Fitting a minibinder to a PaaI family thioesterase

The site on this PaaI family thioesterase, from a Lachnospiraceae bacterium, posed a mixed chemical problem. A tryptophan and several isoleucines offered nonpolar surface, but they lay among acidic side chains and backbone groups that are costly to take out of water. An 88-residue helical minibinder had to accommodate both, across a strand, a helix and the neighbouring loops. All structures and outcomes described here were computed, and no affinity was measured.

Target sequence: MEIIEIKEGYAKAVLRVDERKVNPIGSVHGGCLFTLADTTAGSAATSHGVWMTTLDADIHFMRPALHQKTLYAEANEIKRGANISLYSVSITDEEGAELVRATFTFASLHKPIEDMGPDNENR

Starting binder sequence: MSAEERFGEALVKLLRRAARRVGDIAEYFTSHPGFLYYSYGRRKRYGLSDSKFLQILNEARREVERRGLSTLEELIAVAREVARRAAQ

Predicted complex (target, then binder):
Amino acid sequence: MEIIEIKEGYAKAVLRVDERKVNPIGSVHGGCLFTLADTTAGSAATSHGVWMTTLDADIHFMRPALHQKTLYAEANEIKRGANISLYSVSITDEEGAELVRATFTFASLHKPIEDMGPDNENR
Amino acid sequence: MSAEERFGEALVKLLRRAARRVGDIAEYFTSHPGFLYYSYGRRKRYGLSDSKFLQILNEARREVERRGLSTLEELIAVAREVARRAAQ
């Protein structure tokens, strides 16, 4: 996947579908779609410079992702609280049809993300 | 050294730190959300715009995938090369 736009409270990603991302029927794996949604929302949530962790999410697979070469994910900030933030994600096909809708709840760890790294991840 | 090139060295430092913890450094670089978040969070330290950050990150990721690169040293070389090109 590739982030193609990012700014405070917003991110947009593109996913090119290949044979490794599809189940035996040819539909994109639900876990792949969740990862696309989670990463896009996480990019929007961390855009403010503070480390965020996913508390929960709800995801709706409204249409199968069959016969798709490219998928788009768009994350929008619903609310930014001191401790809890909410983001929506829509995954669409090339024609703009919505295949997936999700909502993510993030908790702030109150740590500047520039002070964190792979050897300092949440423990 | 330009802002882009200093940011390239920040990516190198992140890669070296990650290499001590992850089994597949190329997958971490190209796909892991943590690398995305740590690198993006550092952009303002070097005065990078969001668009310049995405240019560097996405070009480096595409190069790693296109060439099938897998080693830390190969990823470091790409990060430095892409950062240098972005500084031109």
């Amino acid at each position: 996947m590739e982030i193609i736009e990012i700014k405070e409270g917003y991110a947009k990603a593109v996913l090119r579908v290949d044979e490794r991302k599809v189940n035996p029927i040819g539909s994109v794996h639900g876990g792949c779609l969740f990862t696309l949604a989670d990463t896009t929302a996480g990019s929007a949530a961390t855009s403010h410079g503070v480390w965020m962790t996913t508390l929960d999410a709800d995801i709706h697979f409204m249409r199968p992702a069959l016969h798709q070469k490219t998928l788009y994910a768009e994350a929008n900030e619903i609310k930014r609280g001191a401790n809890i933030s909410l983001y929506s994600v829509s995954i669409t096909d090339e024609e703009g049809a919505e295949l997936v809708r999700a909502t993510f709840t993030f908790a702030s760890l109150h740590k500047p993300i520039e002070d964190m790294g792979p050897d300092n991840e949440n423990r | 050294m330009s802002a882009e090139e200093r940011f390239g060295e920040a990516l190198v430092k992140l890669l070296r730190r990650a290499a001590r913890r992850v089994g597949d450094i190329a997958e971490y670089f190209t796909s892991h959300p943590g690398f995305l978040y740590y690198s993006y969070g550092r952009r303002k330290r070097y005065g990078l715009s969001d668009s310049k950050f995405l240019q560097i990150l996405n070009e480096a990721r595409r190069e790693v995938e296109r060439r099938g690169l897998s080693t830390l040293e190969e990823l470091i070389a790409v990060a430095r090369e892409v950062a240098r090109r972005a500084a031109q």

In the starting model, the binder's third helix ran through the middle of the site, with Y37 against the target helix spanning T39 to T46 and Y38 beside target W51. Its fourth helix followed the target strand from E2 to I6, and its first helix reached P118 and D119 in the target's C-terminal tail.

The first round combined Y38E with L75V and gave a better predicted binder, which became the incumbent, the design on which further substitutions were made. Binder Y38 had rested against target W51 and the tail, hydrogen bonding to E121 and the G117 backbone. The glutamate kept only W51. The first helix also gave up contacts with the tail, while binder R43 gained a salt bridge to target E8 and binder D50 met target K7. Position 75, in the fifth helix, had no lasting contact before or after. That made Y38E the likelier cause, but the pair was never separated, and the contacts did not clearly explain the gain.

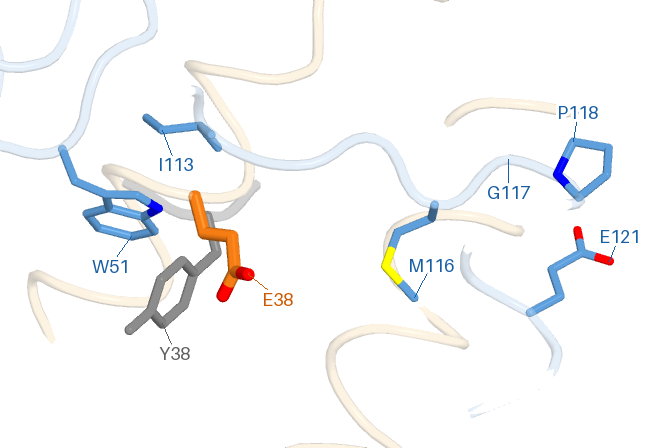
Binder Y38E, with the old side chain in gray, the new one in orange, and target W51, I113, M116, G117, P118 and E121 in blue. These views use one predicted model apiece and draw its polar contacts as dashes; the text counts only contacts that most of the models share.

Round two introduced G34D in the third helix. This too was a better predicted binder and was carried forward. The aspartate only grazed target W51, as the glycine had, although binder E38 now reached target I113. With so little change in direct contact, one plausible inference was that replacing a flexible glycine steadied the helix.

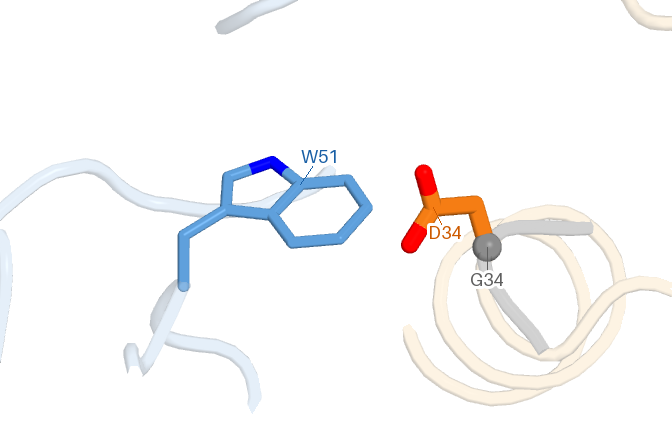
Binder G34D beside target W51.

Y37R and R42K came together in round three, and the result was a poorer predicted binder, so the incumbent stayed. At binder position 37, arginine preserved the tyrosine's packing against target G42, S43, T46 and W51. It also hydrogen bonded to the T39 backbone, as the tyrosine had in the starting model but no longer did. At position 42, lysine exchanged the arginine's bond to the target I113 backbone for one to the E114 backbone, and spread along the loop as far as M116. These broader contacts did not account for the decline, and this round alone could not assign it to either substitution.

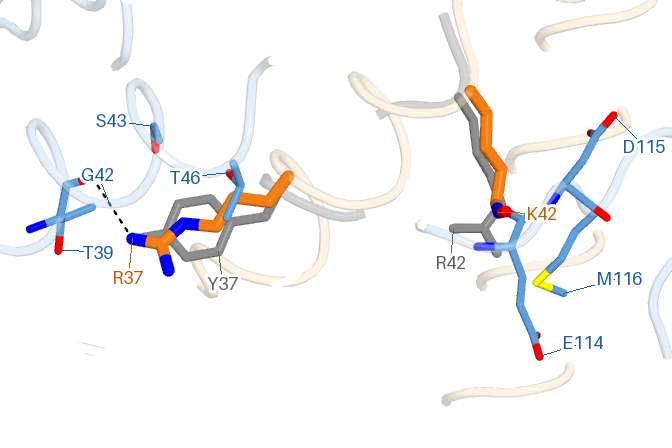
Binder Y37R and R42K with target T39, G42, S43, T46 and E114 to M116.

In round four, G41A left the design about level as a predicted binder and was not kept. The added methyl group, on the third helix, turned a glancing approach to target I113 into real packing. Elsewhere, binder F53 settled against target I6 and binder R17 against target E121. There was evidently room for alanine, though filling it brought no clear benefit by itself.

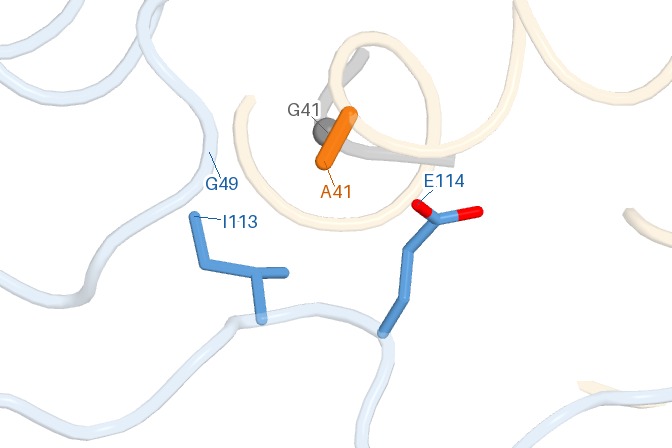
Binder G41A near target G49, I113 and E114.

Round five paired R20E with F53G, producing a far poorer predicted binder. Position 20, in the first helix, had no persistent target contact with either charge, and F53, in the fourth, had only brushed target I6. Yet the binder shifted on the target, its E38 losing I113 and its R42 losing both I113 and E114. Replacing a large aromatic residue with glycine may have undermined the binder's own packing, and a new negative charge may have been unwelcome near the acidic tail. The two effects could not be told apart.

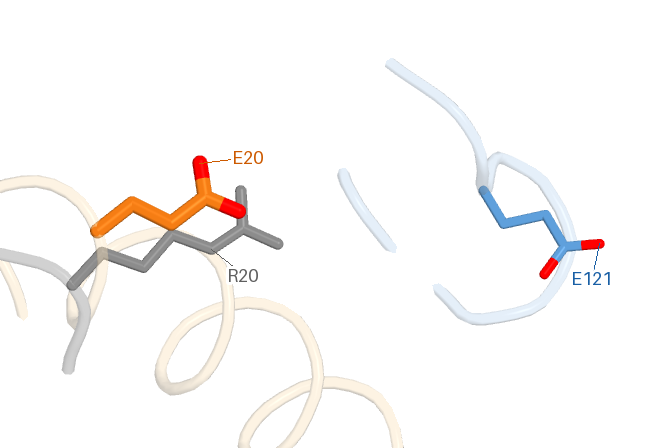
Binder R20E shown with target E121.

Round six brought Y37R and G41A together. The combination was a better predicted binder and became the new incumbent. Binder R37 again lay across target G42, S43, T46 and W51 and bonded to the T39 backbone, while A41 packed against target I113. Along the strand, binder F53 met I6 and binder N58 hydrogen bonded to E2. Arginine plausibly suited position 37 because its long stem could cover the helix surface while its tip donated a hydrogen bond close to the acidic target D38. Since G41A alone had been neutral, the arginine appeared to help, at least with alanine at 41. The setback in round three could therefore have come from R42K or from the absence of that alanine.

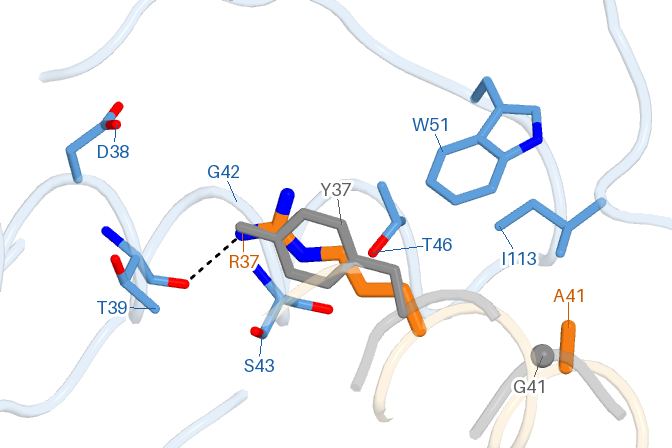
Binder Y37R and G41A with target D38, T39, G42, S43, T46, W51 and I113.

The charge reversal D50K, in round seven, made a far poorer predicted binder. Binder D50, on the fourth helix, had sat against target I6 and K7. The lysine variant could not be placed reliably on the target, so it offered no new contacts to interpret. A reasonable inference was that the aspartate complemented K7 and a lysine repelled it. Even on a largely acidic surface, the nearest charge can be positive.

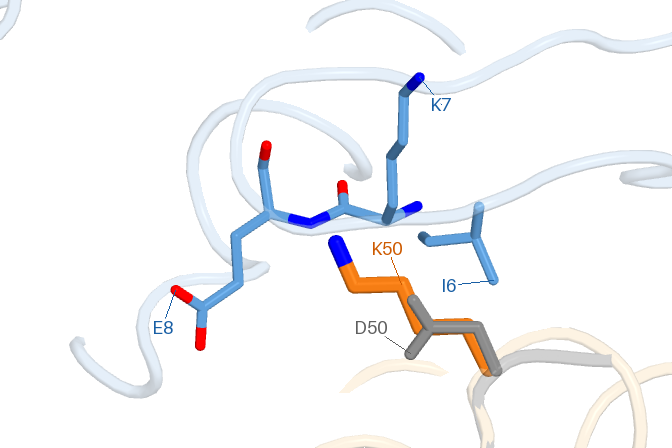
Binder D50K, laid onto the earlier design's pose, with target I6, K7 and E8.

Round eight reversed a charge in the first helix with K13E, and the predicted binder was neither clearly better nor poorer. Binder K13 had touched target E121, whereas the glutamate found no regular partner. That contact with the tail thus seemed dispensable, although the incumbent retained its lysine.

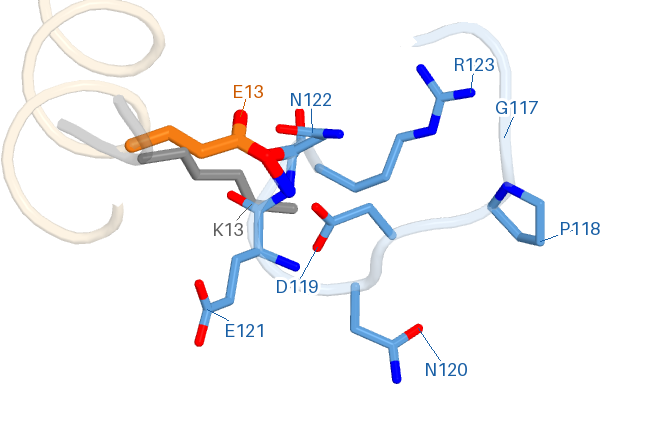
Binder K13E alongside the target segment from G117 to R123.

A10V and R62S, tried in round nine, yielded a much poorer predicted binder. Binder R62, in the fourth helix, had formed a salt bridge with target E2, and the short, neutral serine made no sustained contact. Position 10, in the first helix, did not engage the target as either alanine or valine. The lost salt bridge was the visible explanation, but valine is less comfortable in a helix than alanine and could have contributed as well.

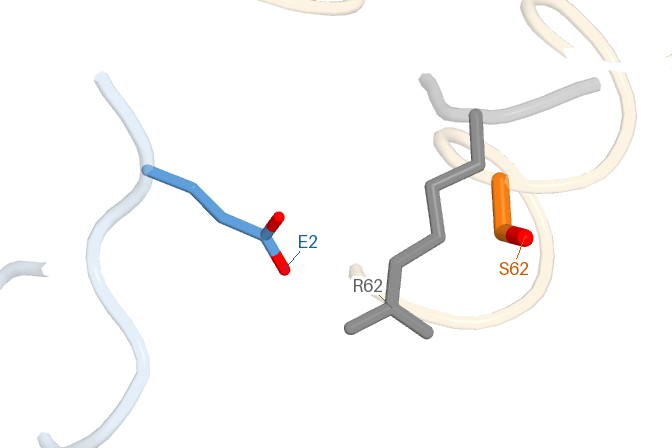
Binder R62S opposite target E2.

Round ten made the single substitution A10Y, and the design was a far poorer predicted binder. Where alanine had stood clear of the target, the ring reached P118 and D119, and binder R42 gained a salt bridge to D119. In the centre of the site, however, binder R37 lost its packing against target S43. The extra bulk may have disturbed the binder's helices or their seating, at a cost that new contacts with the tail did not repay. This also made it harder to blame the previous result on R62S alone.

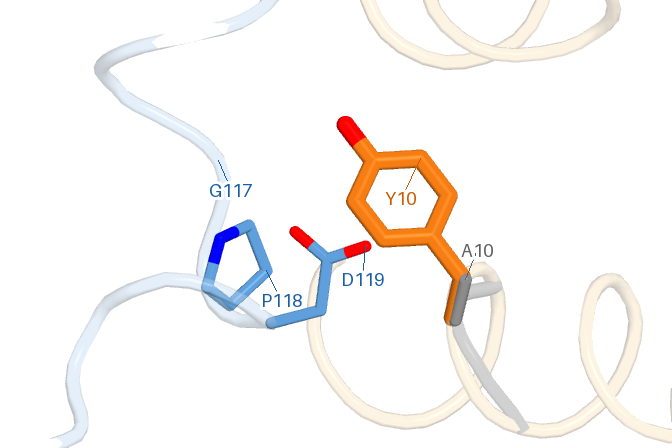
Binder A10Y with target G117, P118 and D119, the old binder laid onto the new pose.

In round eleven, A10V was combined with the reversion D34G, and a much poorer predicted binder resulted. The valine touched target M116 this time, while glycine gave up the packing that binder D34 made against target W51 in the incumbent. The outcome agreed with the benefit of aspartate in round two, but also with a penalty for enlarging position 10, and either or both could have been responsible.

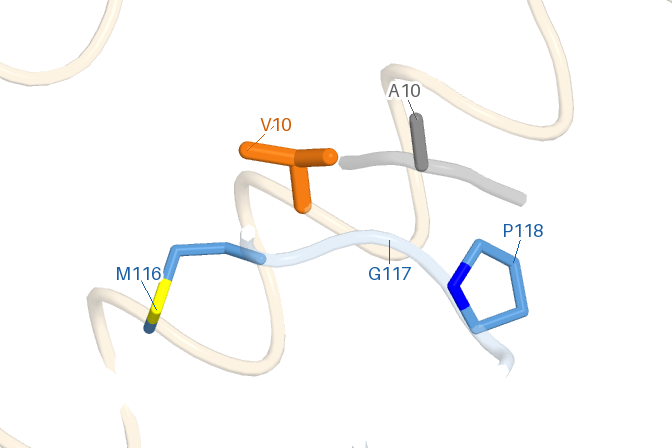
Binder A10V near target M116, G117 and P118.

E38R and F53Y followed in round twelve, making the design a far poorer predicted binder. Both new side chains kept their predecessors' target partners, W51 and I113 for position 38 and I6 for position 53. The losses were nearby, where binder D34 left W51 and binder R37 left S43. An arginine at 38 might have crowded a helix already rich in positive charge, or the tyrosine hydroxyl might have fitted badly in a nonpolar spot. Neither substitution was tested alone.

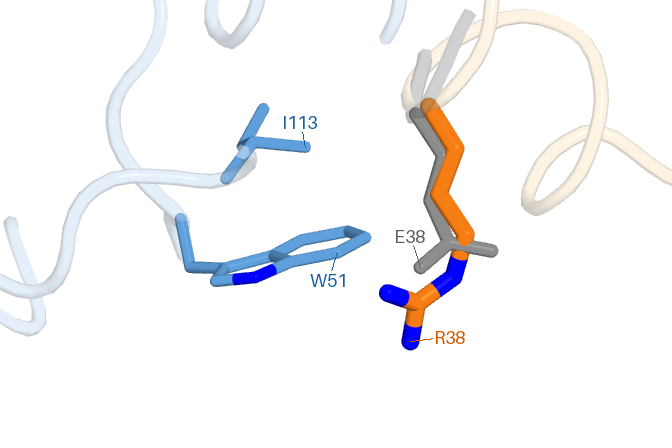
Binder E38R with target W51 and I113.

Round thirteen, with A10R and R37A, gave a far poorer predicted binder than the incumbent. Binder R10 formed a salt bridge with target D119. Alanine at 37 still touched target T46 and W51, but was too short to cover G42 and S43 or bond to the T39 backbone, and binder P33 also came away from T39. Uncovering the target helix was a likely cost, though the larger residue at position 10 again confounded the comparison.

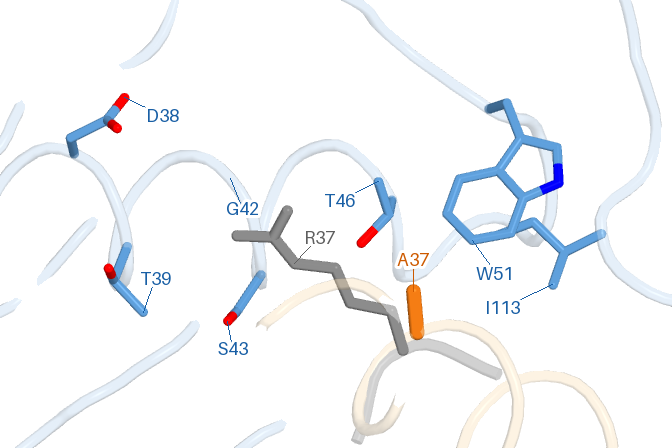
Binder R37A with target D38, T39, G42, S43, T46, W51 and I113.

Round fourteen joined A10V to R37E. This was a much poorer predicted binder, and no dependable arrangement of the complex emerged. A glutamate at binder position 37 could not donate the arginine's hydrogen bond to the target T39 backbone, and would have brought negative charge toward target D38. That reading rested on chemistry alone, and the valine's share remained unknown.

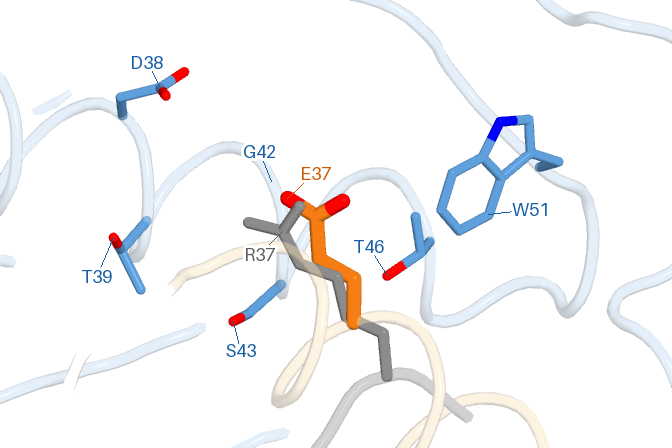
Binder R37E shown with target D38, T39, G42, S43, T46 and W51.

With R45H in round fifteen, the design became a far poorer predicted binder. Binder R45, on the third helix, had hydrogen bonded to the backbone of target D115. The shorter histidine bonded to the I113 backbone instead and leaned on E114 and D115, and the whole binder moved. Its K13 and L14 gained contacts around target M116, but its D34 lost W51 and its R37 lost T39 and S43. The arginine's reach had probably allowed the binder to hold the loop while staying seated on the target helix.

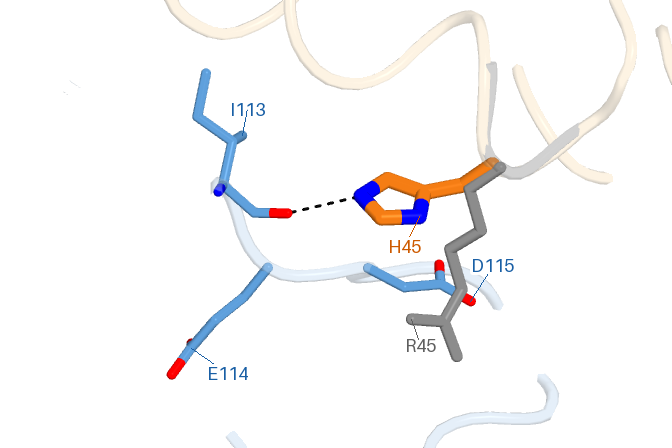
Binder R45H with target I113, E114 and D115, the old binder superimposed on the new pose.

Round sixteen tested R42L, which was a far poorer predicted binder. Binder R42 had lain against target E114 and D115, and with leucine there the complex could not be modelled with confidence. A branched hydrocarbon offered that acidic loop neither a complementary charge nor side-chain hydrogen bonds, which may explain the loss. Lysine had also appeared here in a poorer design, albeit alongside another substitution, so positive charge alone was not shown to be sufficient.

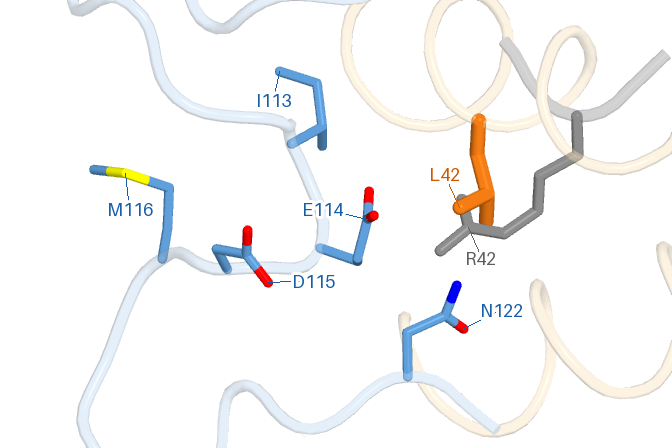
Binder R42L near target I113, E114, D115, M116 and N122.

The best design overall was the one from round six, carrying G34D, Y37R, Y38E, G41A and L75V. It was a far better predicted binder than the starting design, and its interface was modelled with confidence.

Final binder sequence: MSAEERFGEALVKLLRRAARRVGDIAEYFTSHPDFLRESYARRKRYGLSDSKFLQILNEARREVERRGLSTLEEVIAVAREVARRAAQ

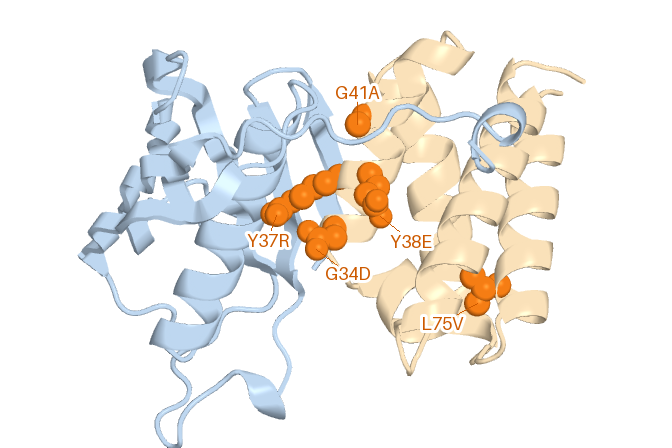
The whole final complex, with the target in pale blue, the binder in pale orange, and side chains that differ from the start as orange spheres.

Taken together, the predictions favored a binder whose third helix sat closely over the target helix and W51. At binder position 37 they favored a long side chain able to pack and donate a hydrogen bond, with arginine doing best when accompanied by alanine at 41 against target I113. Aspartate was preferred to glycine at 34, and glutamate at 38 was supported by paired substitutions only. Arginines at 42 and 45 suited the target's acidic E114 and D115 loop. On the fourth helix, the predictions favored aspartate at 50 beside target K7 and, less certainly, phenylalanine at 53 by I6 and arginine at 62 opposite E2. Other contacts, including the salt bridges from binder R43 and K44 to target E8, were never tested by substitution.

The predictions argued against lysine at binder position 50, shorter replacements for the arginines at 42 and 45, and probably alanine or glutamate at 37. Every design that enlarged A10 also fared much worse. Above all, they disfavored gaining contacts with the target's tail at the expense of the binder's seat on the target helix and W51.